# An antibody Fv against a LytTR-type domain

The starting design is an antibody Fv that sits on the strands and adjoining loops of an HTH LytTR-type domain-containing protein from Larkinella. All structures and outcomes here come from prediction rather than measurement, and real binding may differ.

Target: MESTLVTHLSGWGNYTRIHYADGKEKVVCRTLKRALAKTPFSHFIRIHRKTAVNPFFVARIRWPANAQAGSARCIIKGSASPGGQSLTVSRRRIALVRRQFDQYHHVADGHS

Starting design: VH: QVQLVQSGAEVKKPGASVKVSCKASGYTFTNYFINWVRQAPGQGLEWMGLIFGGIGKTNYAQKLQGRVTMTTDTSTSTAYMELRSLRSDDTAVYYCARSAFGENFEYWGQGTLVTVSS VL: DIQMTQSPSSLSASVGDRVTITCKASQNIDESLGWYQQKPGKAPKRLIYSADFLDSGVPSRFSGSGSGTEFTLTISNLQPEDFATYYCQQSYSPSMTFGQGTKLEIK

Backbone model:
């Protein structure tokens, strides 16, 4: 399964919804955890209990002004929505997600 | 318009099986789940299980595991629920209901009364 | 399975009253909760989804609130047509269990 066209995954128990850049969706019978454990989705970053994103499709992350201002927002590149699609980063994952994207950018910069 | 139309009432004897149909229209059948819910006379709603229209995968209520089979026919946009080894306490109205991924049920069928009596 | 517990099991109220029905989940379900109204002989009708979003055509005297494990349905200015049984249901997992129901009787 080609992940270069996939923007993000949504989890629901033993089901995962695969979201494509063209707005199409596919449902598979796997937990989000199982989907992320193997290729082609093992490089996706889990930003919420029920959401993982393809870092290649992340336009930016909007951080809250302070810890009390709410959750971070992950903005997805895509043609389906004006201004991009906004996905919630759970509060307890913010520090980990920031670290993972920092490490990812270092690797990407080294190869581009 | 989304519509779910169920088969008619059934009367069965203990030990028999029943198969209720739910014909869907007004939406892309393969993109949604069909749920089955039953309600015994004077009792609450009991979720029985679901089937995903796209790939036919099922999740069943633990209580009914082994006695229920849910299937679909995508060419007719129809879902089926079969309950085997019927008992008198299976007497209920059986509903189908549509849900999207992770959502509650906006659209319900009209219900099918199944009576199990000796 | 996630257990959903409603309280009270039944209540009586007068036209014009404000009533509150509570639903508790056995684990965190975020906002993945719906409320249904059912009148005798009819299929359930969804009133509220995602804990606090009112379905189209539902009177504004109905409202929902809550997240996590505790949720409420509030009916303000109770009307005779609100006599019914009410159910909560979680959609957090594919095993979408219902609360046991609350029968609302008009005095």
């Amino acid at each position: 399964m080609e992940s270069t066209l996939v923007t993000h995954l949504s989890g629901w128990g033993n089901y995962t919804r695969i979201h494509y850049a063209d707005g199409k969706e596919k449902v598979v019978c796997r937990t989000l955890k199982r989907a992320l454990a193997k290729t082609p989705f093992s490089h996706f970053i889990r930003i919420h209990r029920k959401t993982a994103v393809n870092p290649f499709f992340v336009a930016r992350i909007r951080w809250p002004a302070n810890a009390q201002a709410g959750s971070a927002r992950c903005i997805i590149k895509g043609s389906a929505s004006p201004g991009g699609q906004s996905l919630t980063v759970s509060r307890r994952r913010i520090a980990l997600v920031r670290r993972q994207f920092d490490q990812y950018h270092h690797v990407a910069d080294g190869h581009s | 318009q989304v519509q779910l139309v169920q088969s008619g009432a059934e009367v069965k004897k203990p030990g028999a099986s029943v198969k209720v149909s739910c014909k869907a229209s007004g939406y892309t059948f393969t993109n949604y789940f069909i749920n089955w819910v039953r309600q015994a006379p004077g009792q609450g709603l009991e979720w029985m299980g679901l089937i995903f229209g796209g790939i036919g995968k099922t999740n069943y209520a633990q209580k009914l595991q082994g006695r229920v089979t849910m299937t679909t026919d995508t060419s007719t946009s129809t879902a089926y629920m079969e309950l085997r080894s019927l008992r008198s306490d299976d007497t209920a109205v059986y509903y189908c209901a549509r849900s999207a991924f992770g959502e509650n049920f906006e659209y319900w069928g009209q219900g099918t009364l199944v009576t199990v009596s000796s | 399975d996630i257990q959903m517990t409603q309280s009270p099991s039944s209540l009586s109220a007068s036209v014009g009253d404000r009533v509150t029905i509570t639903c508790k989940a056995s684990q965190n379900i975020d906002e993945s909760l719906g409320w249904y109204q059912q009148k005798p002989g009819k299929a359930p009708k969804r009133l509220i989804y995602s804990a606090d979003f009112l379905d189209s055509g539902v009177p504004s005297r109905f409202s929902g609130s809550g997240s996590g494990t505790e949720f409420t349905l509030t009916i303000s200015n109770l009307q005779p047509e609100d006599f019914a049984t009410y159910y909560c249901q979680q959609s957090y997992s594919p095993s979408m269990t219902f609360g046991q129901g609350t029968k609302l009787e008009i005095k």

Numbering is sequential along each chain. Heavy F33, heavy L50 and light P94 gather around target W12 and Y15, and light M96 also meets W12. Heavy F101 lies across the strands, while heavy N59 hydrogen-bonds to target N14 and Y15. Heavy F52 and K57 reach target V27 and C29, respectively, and light D30 and Y92 engage target R49. Each variant is built on the best design so far, the incumbent, and compared with it.

## Target W12, Y15 and the basic loop

Heavy F33→Y, in CDR-H1, is predicted to destabilize the complex severely. The phenylalanine rests against target W12 and Y15, and with tyrosine no reliable pose emerges. The added hydroxyl may lack room or a partner among these rings.

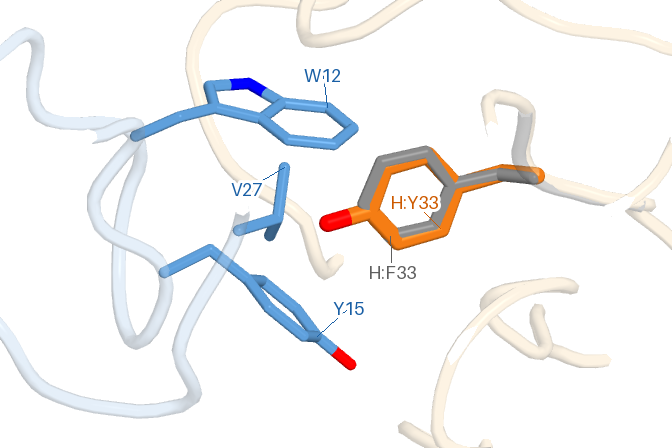
Heavy F33→Y overlaid on the earlier pose, with the old side chain gray, the new one orange and target W12, Y15 and V27 blue. Dashes in these pictures mark polar contacts in a single prediction; the text goes by what most predictions agree on, which may be fewer bonds.

Heavy F52→W, light S91→A and light Y92→D together score above the starting design, and all three carry forward. In CDR-H2, the larger ring keeps its contact with target V27. In CDR-L3, light A91 retains the hydrogen bond to target W12, which uses the backbone and needs no serine hydroxyl. Light Y92 packed against and hydrogen-bonded to target R49, whereas aspartate forms salt bridges with both R49 and K50, plus a backbone hydrogen bond to K50. Charge pairing is a plausible source of the gain, although no swap is tested alone.

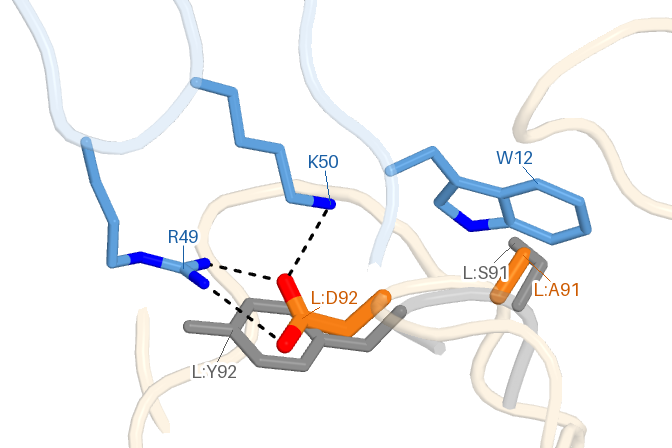
Light Y92→D and S91→A with target W12, R49 and K50.

Light S93→K scores far below the new incumbent. The serine only grazes target W12, yet the lysine variant cannot be placed with confidence. A positive charge next to light D92 may work against its pairing with the target's basic loop.

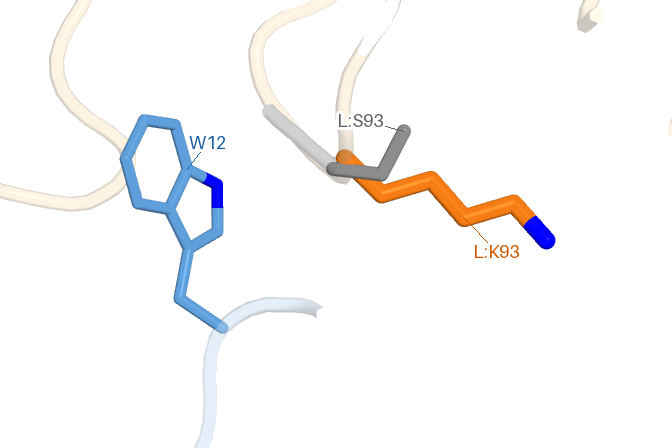
Light S93→K near target W12, overlaid on the earlier pose.

## The strand face and its borders

Combining heavy W52→F, heavy F101→I and light D92→Y is predicted to destabilize the complex greatly. Its pose is uncertain. Two swaps restore starting residues, giving up the tryptophan at target V27 and the salt bridges of light D92. The third removes a CDR-H3 ring that spans target S10, G11, W12, Y15, T16, R17 and V27. Branched isoleucine may cover that surface poorly, but its share of the loss is not isolated.

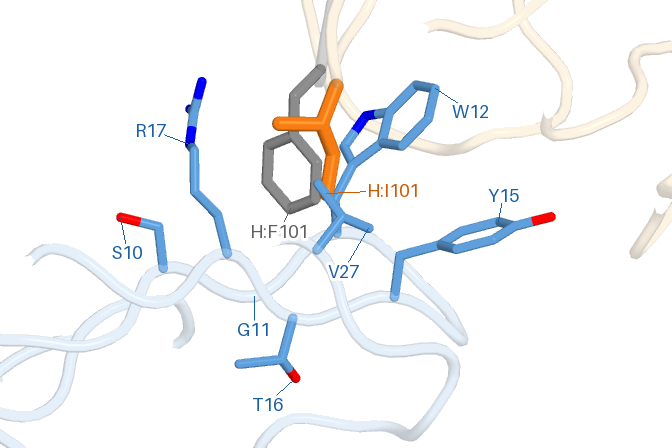
Heavy F101→I with target S10, G11, W12, Y15, T16, R17 and V27.

With light P94→G, the design scores far below the incumbent. Proline fits against target W12, G13 and Y15, while glycine yields no dependable pose. Losing the ring probably costs both a packing surface and a restraint on the shape of CDR-L3.

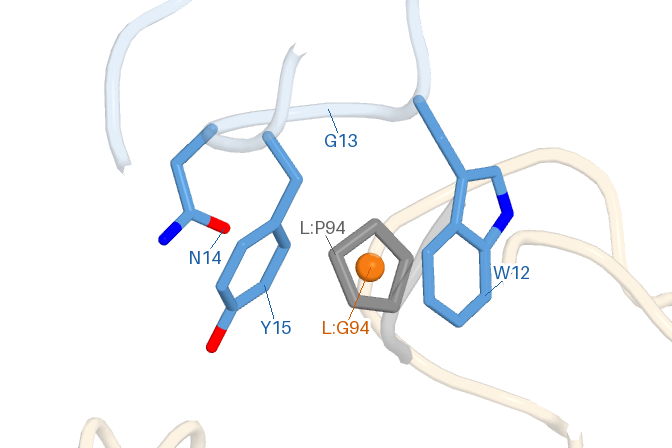
Light P94→G overlaid on the earlier pose, beside target W12, G13, N14 and Y15.

For heavy F101→Y, the prediction is a large destabilization. Tyrosine keeps the phenylalanine's packing partners and adds hydrogen bonds to the target backbone at S10, W12 and Y15 through R17, so the contacts do not explain the loss. Its hydroxyl may be crowded against backbone groups whose bonding needs the target's own fold already meets. Extra hydrogen bonds in a model need not mean a better fit.

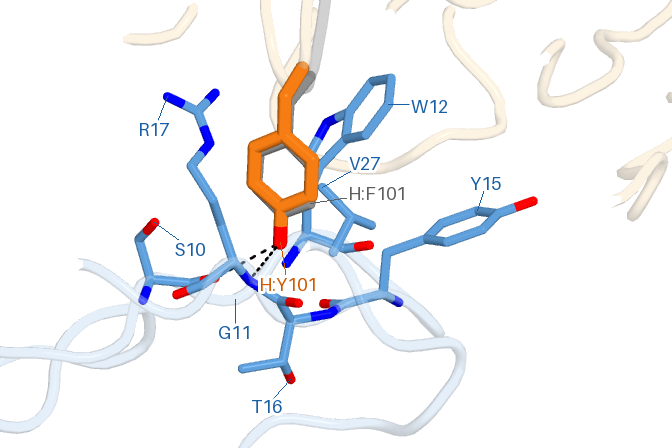
Heavy F101→Y among target S10, G11, W12, Y15, T16, R17 and V27.

A variant carrying heavy F33→L, heavy F101→M and light N28→S scores below the incumbent. Leucine keeps target W12 but loses Y15, and methionine reaches only W12 and R17. Light residue 28, in CDR-L1, remains at the fringe of target R49. Heavy W52 gains packing and a hydrogen bond with target Y15, while heavy K57 loses a backbone hydrogen bond to it. Reduced coverage by the two aliphatic side chains is a likely cause, though the swaps cannot be judged separately.

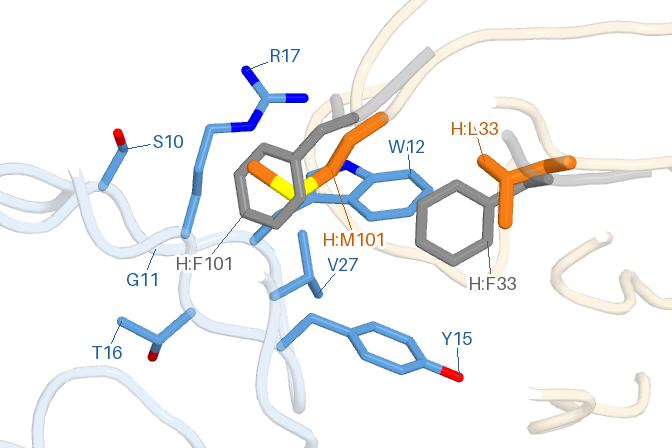
Heavy F101→M and F33→L with target W12, Y15, R17 and neighboring strand residues.

## The CDR-H3 glycine

Heavy G102→I is predicted to destabilize the complex sharply. The glycine, next to heavy F101, makes only glancing contact with target W12, and isoleucine leaves the binder without a trustworthy pose. Glycine allows backbone angles that other residues resist, which may help position the neighboring ring.

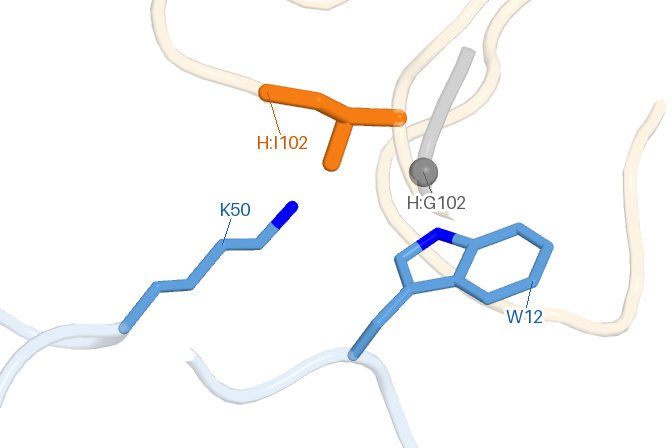
Heavy G102→I overlaid on the earlier pose, near target W12 and K50.

Heavy G102→L scores far below the incumbent as well. Again, the faint contact with target W12 gives way to an uncertain pose. Leucine branches farther from the backbone than isoleucine, so the position of the branch seems not to be the whole problem.

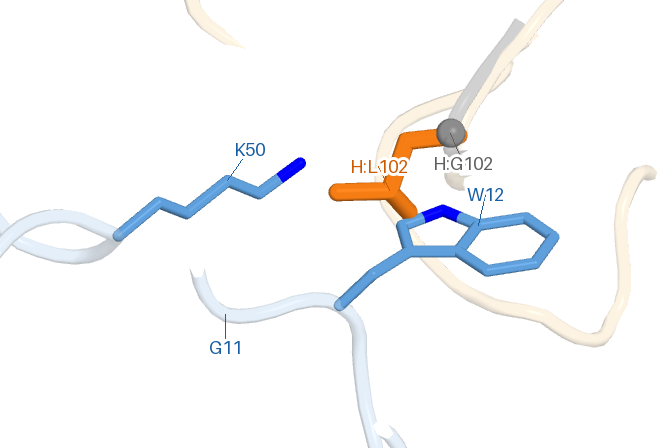
Heavy G102→L overlaid on the earlier pose, near target G11, W12 and K50.

## The light-chain loops

Light D30→W, in CDR-L1, brings a large predicted destabilization. Aspartate forms a salt bridge with target R49, and the tryptophan variant has no well-defined placement. Although an indole can stack on arginine, it apparently cannot stand in for the negative charge here.

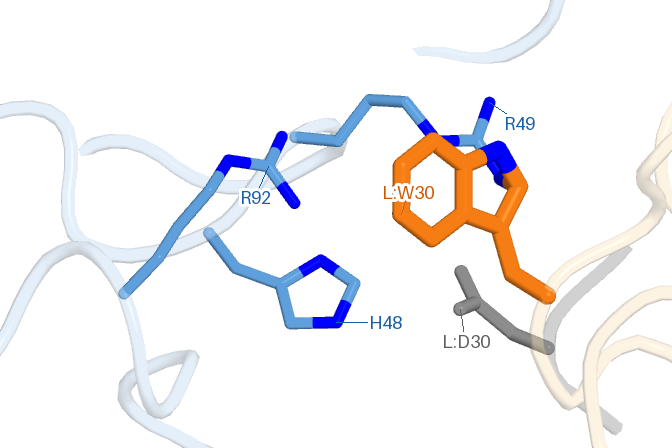
Light D30→W with target H48, R49 and R92.

Light P94→R scores far below the incumbent. The compact ring against target W12, G13 and Y15 becomes a long, charged side chain, and no convincing pose results. Glycine fares similarly, suggesting that proline's shape matters more than bulk alone.

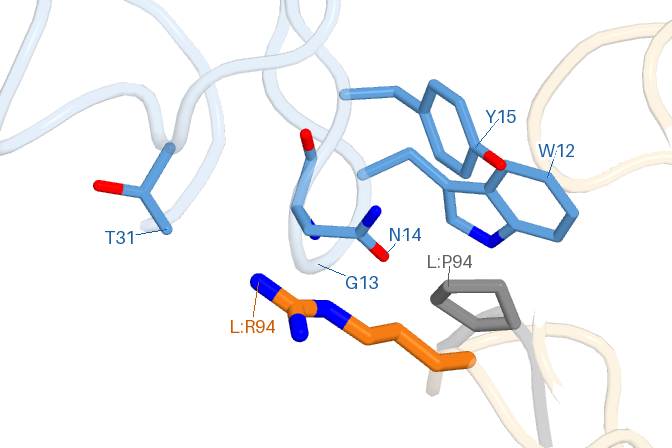
Light P94→R overlaid on the earlier pose, with target W12, G13, N14, Y15 and T31.

Light S93→N is predicted to stabilize the complex and joins the incumbent. Like serine, asparagine only brushes target W12, and heavy K57 loses its backbone hydrogen bond to target Y15, so the contacts leave the gain unexplained. A small neutral amide may support the loop's conformation without the charge that lysine brings.

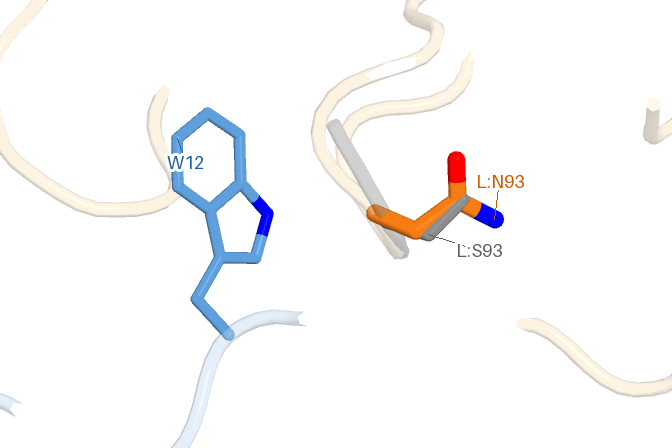
Light S93→N beside target W12.

## Around target Y15 and G11

Heavy K57→W, in CDR-H2, scores above the incumbent and is kept. Lysine lies against target Y15 and C29. Tryptophan preserves both contacts and extends onto the strand residues V27 and V28. Its broad, rigid ring probably covers this largely nonpolar patch better than a flexible, charged chain can.

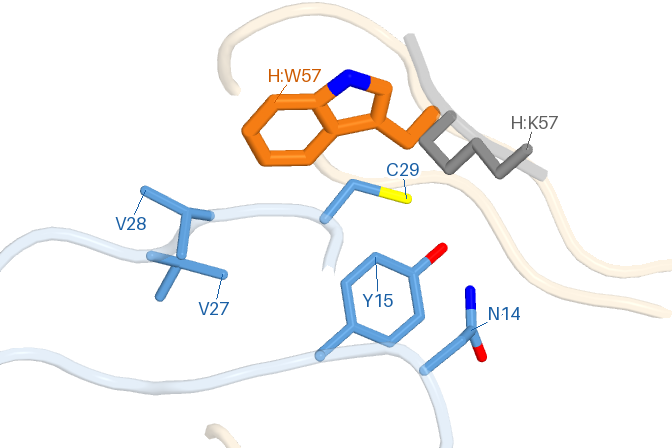
Heavy K57→W with target N14, Y15, V27, V28 and C29.

Heavy F33→H is predicted to destabilize the complex strongly. Histidine holds on to target W12 but loses Y15. Heavy L50 also loses target Y15, and light P94 loses target G13, as though the whole cluster loosens. Taken with the tyrosine result, this suggests that the site needs a nonpolar ring, and that aromaticity alone is insufficient.

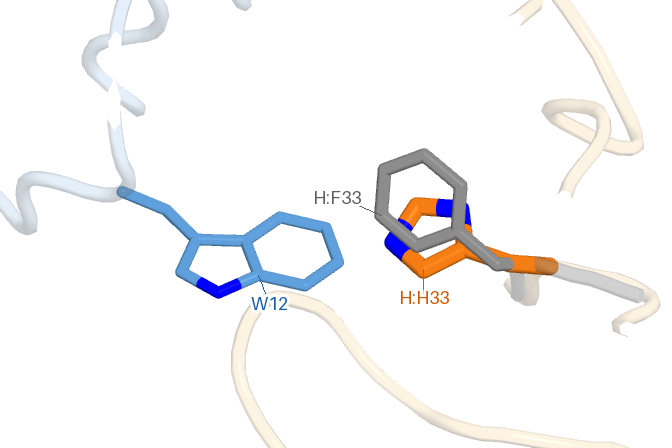
Heavy F33→H beside target W12, with the earlier binder overlaid on the new pose.

The heavy G102→Y variant scores below the incumbent. Where glycine scarcely met the target, tyrosine packs against G11, W12 and K50 and hydrogen-bonds to the G11 backbone. Light D30 gains a salt bridge to target K50, and the backbone hydrogen bond of light D92 moves from K50 to target W12, while heavy F101 loses target S10. A large side chain can therefore be accommodated, but its contacts may not repay the loss of glycine's backbone freedom, a cost that isoleucine and leucine would share.

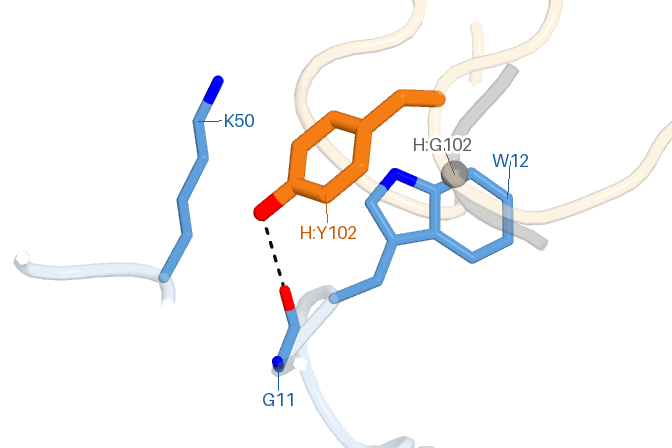
Heavy G102→Y with target G11, W12 and K50.

Light P94→D is predicted to destabilize the complex heavily. Aspartate keeps proline's packing partners and adds target N14, with hydrogen bonds that include one to its backbone. However, heavy N59 loses its hydrogen bonds to target N14 and Y15 and its packing against Y15. The new bonds seem to displace an existing network, and like glycine and arginine, aspartate cannot restrain the loop as proline does.

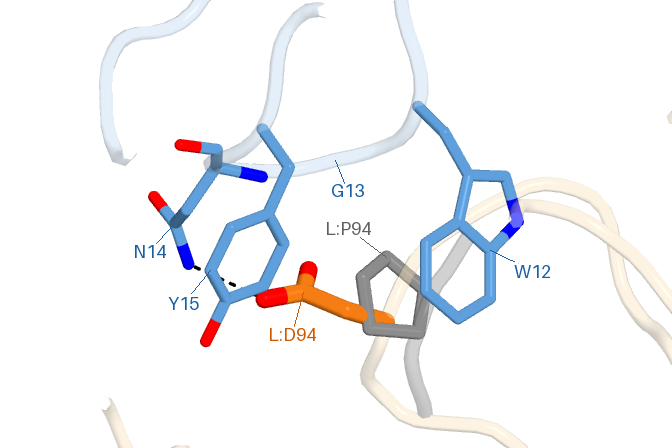
Light P94→D with target W12, G13, N14 and Y15.

## The assembled interface

The best design carries heavy F52→W and K57→W with light S91→A, Y92→D and S93→N. It scores far above the start, and its interface is predicted with confidence.

Final design: VH: QVQLVQSGAEVKKPGASVKVSCKASGYTFTNYFINWVRQAPGQGLEWMGLIWGGIGWTNYAQKLQGRVTMTTDTSTSTAYMELRSLRSDDTAVYYCARSAFGENFEYWGQGTLVTVSS VL: DIQMTQSPSSLSASVGDRVTITCKASQNIDESLGWYQQKPGKAPKRLIYSADFLDSGVPSRFSGSGSGTEFTLTISNLQPEDFATYYCQQADNPSMTFGQGTKLEIK

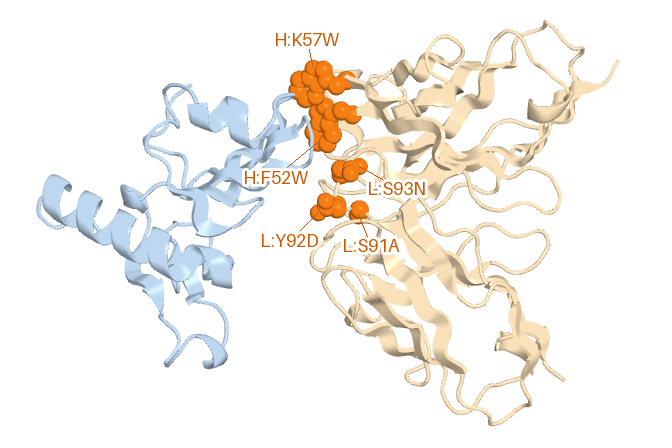
The whole final complex, with the target pale blue, the binder pale orange and side chains that differ from the start as orange spheres.

## What the target wants

The predictions favor a close, nonpolar fit around target W12 and Y15, built from phenylalanines at heavy 33 and 101 and proline at light 94. Heavy L50 and light M96 add packing, and heavy N59 supplies hydrogen bonds. Toward target V27 through C29, the favored residue is tryptophan at heavy 57, with another at heavy 52. Target R49 and K50 appear best matched by aspartates at light 30 and 92. The predictions also favor glycine at heavy 102 and asparagine at light 93, despite their minimal contact.

The changes to avoid, on this computed evidence, are polar or aliphatic substitutes for the two phenylalanines, bulk at heavy 102, lysine at light 93, and loss of the proline or the acidic pair. Even swaps that add hydrogen bonds are disfavored when they intrude on this central cluster.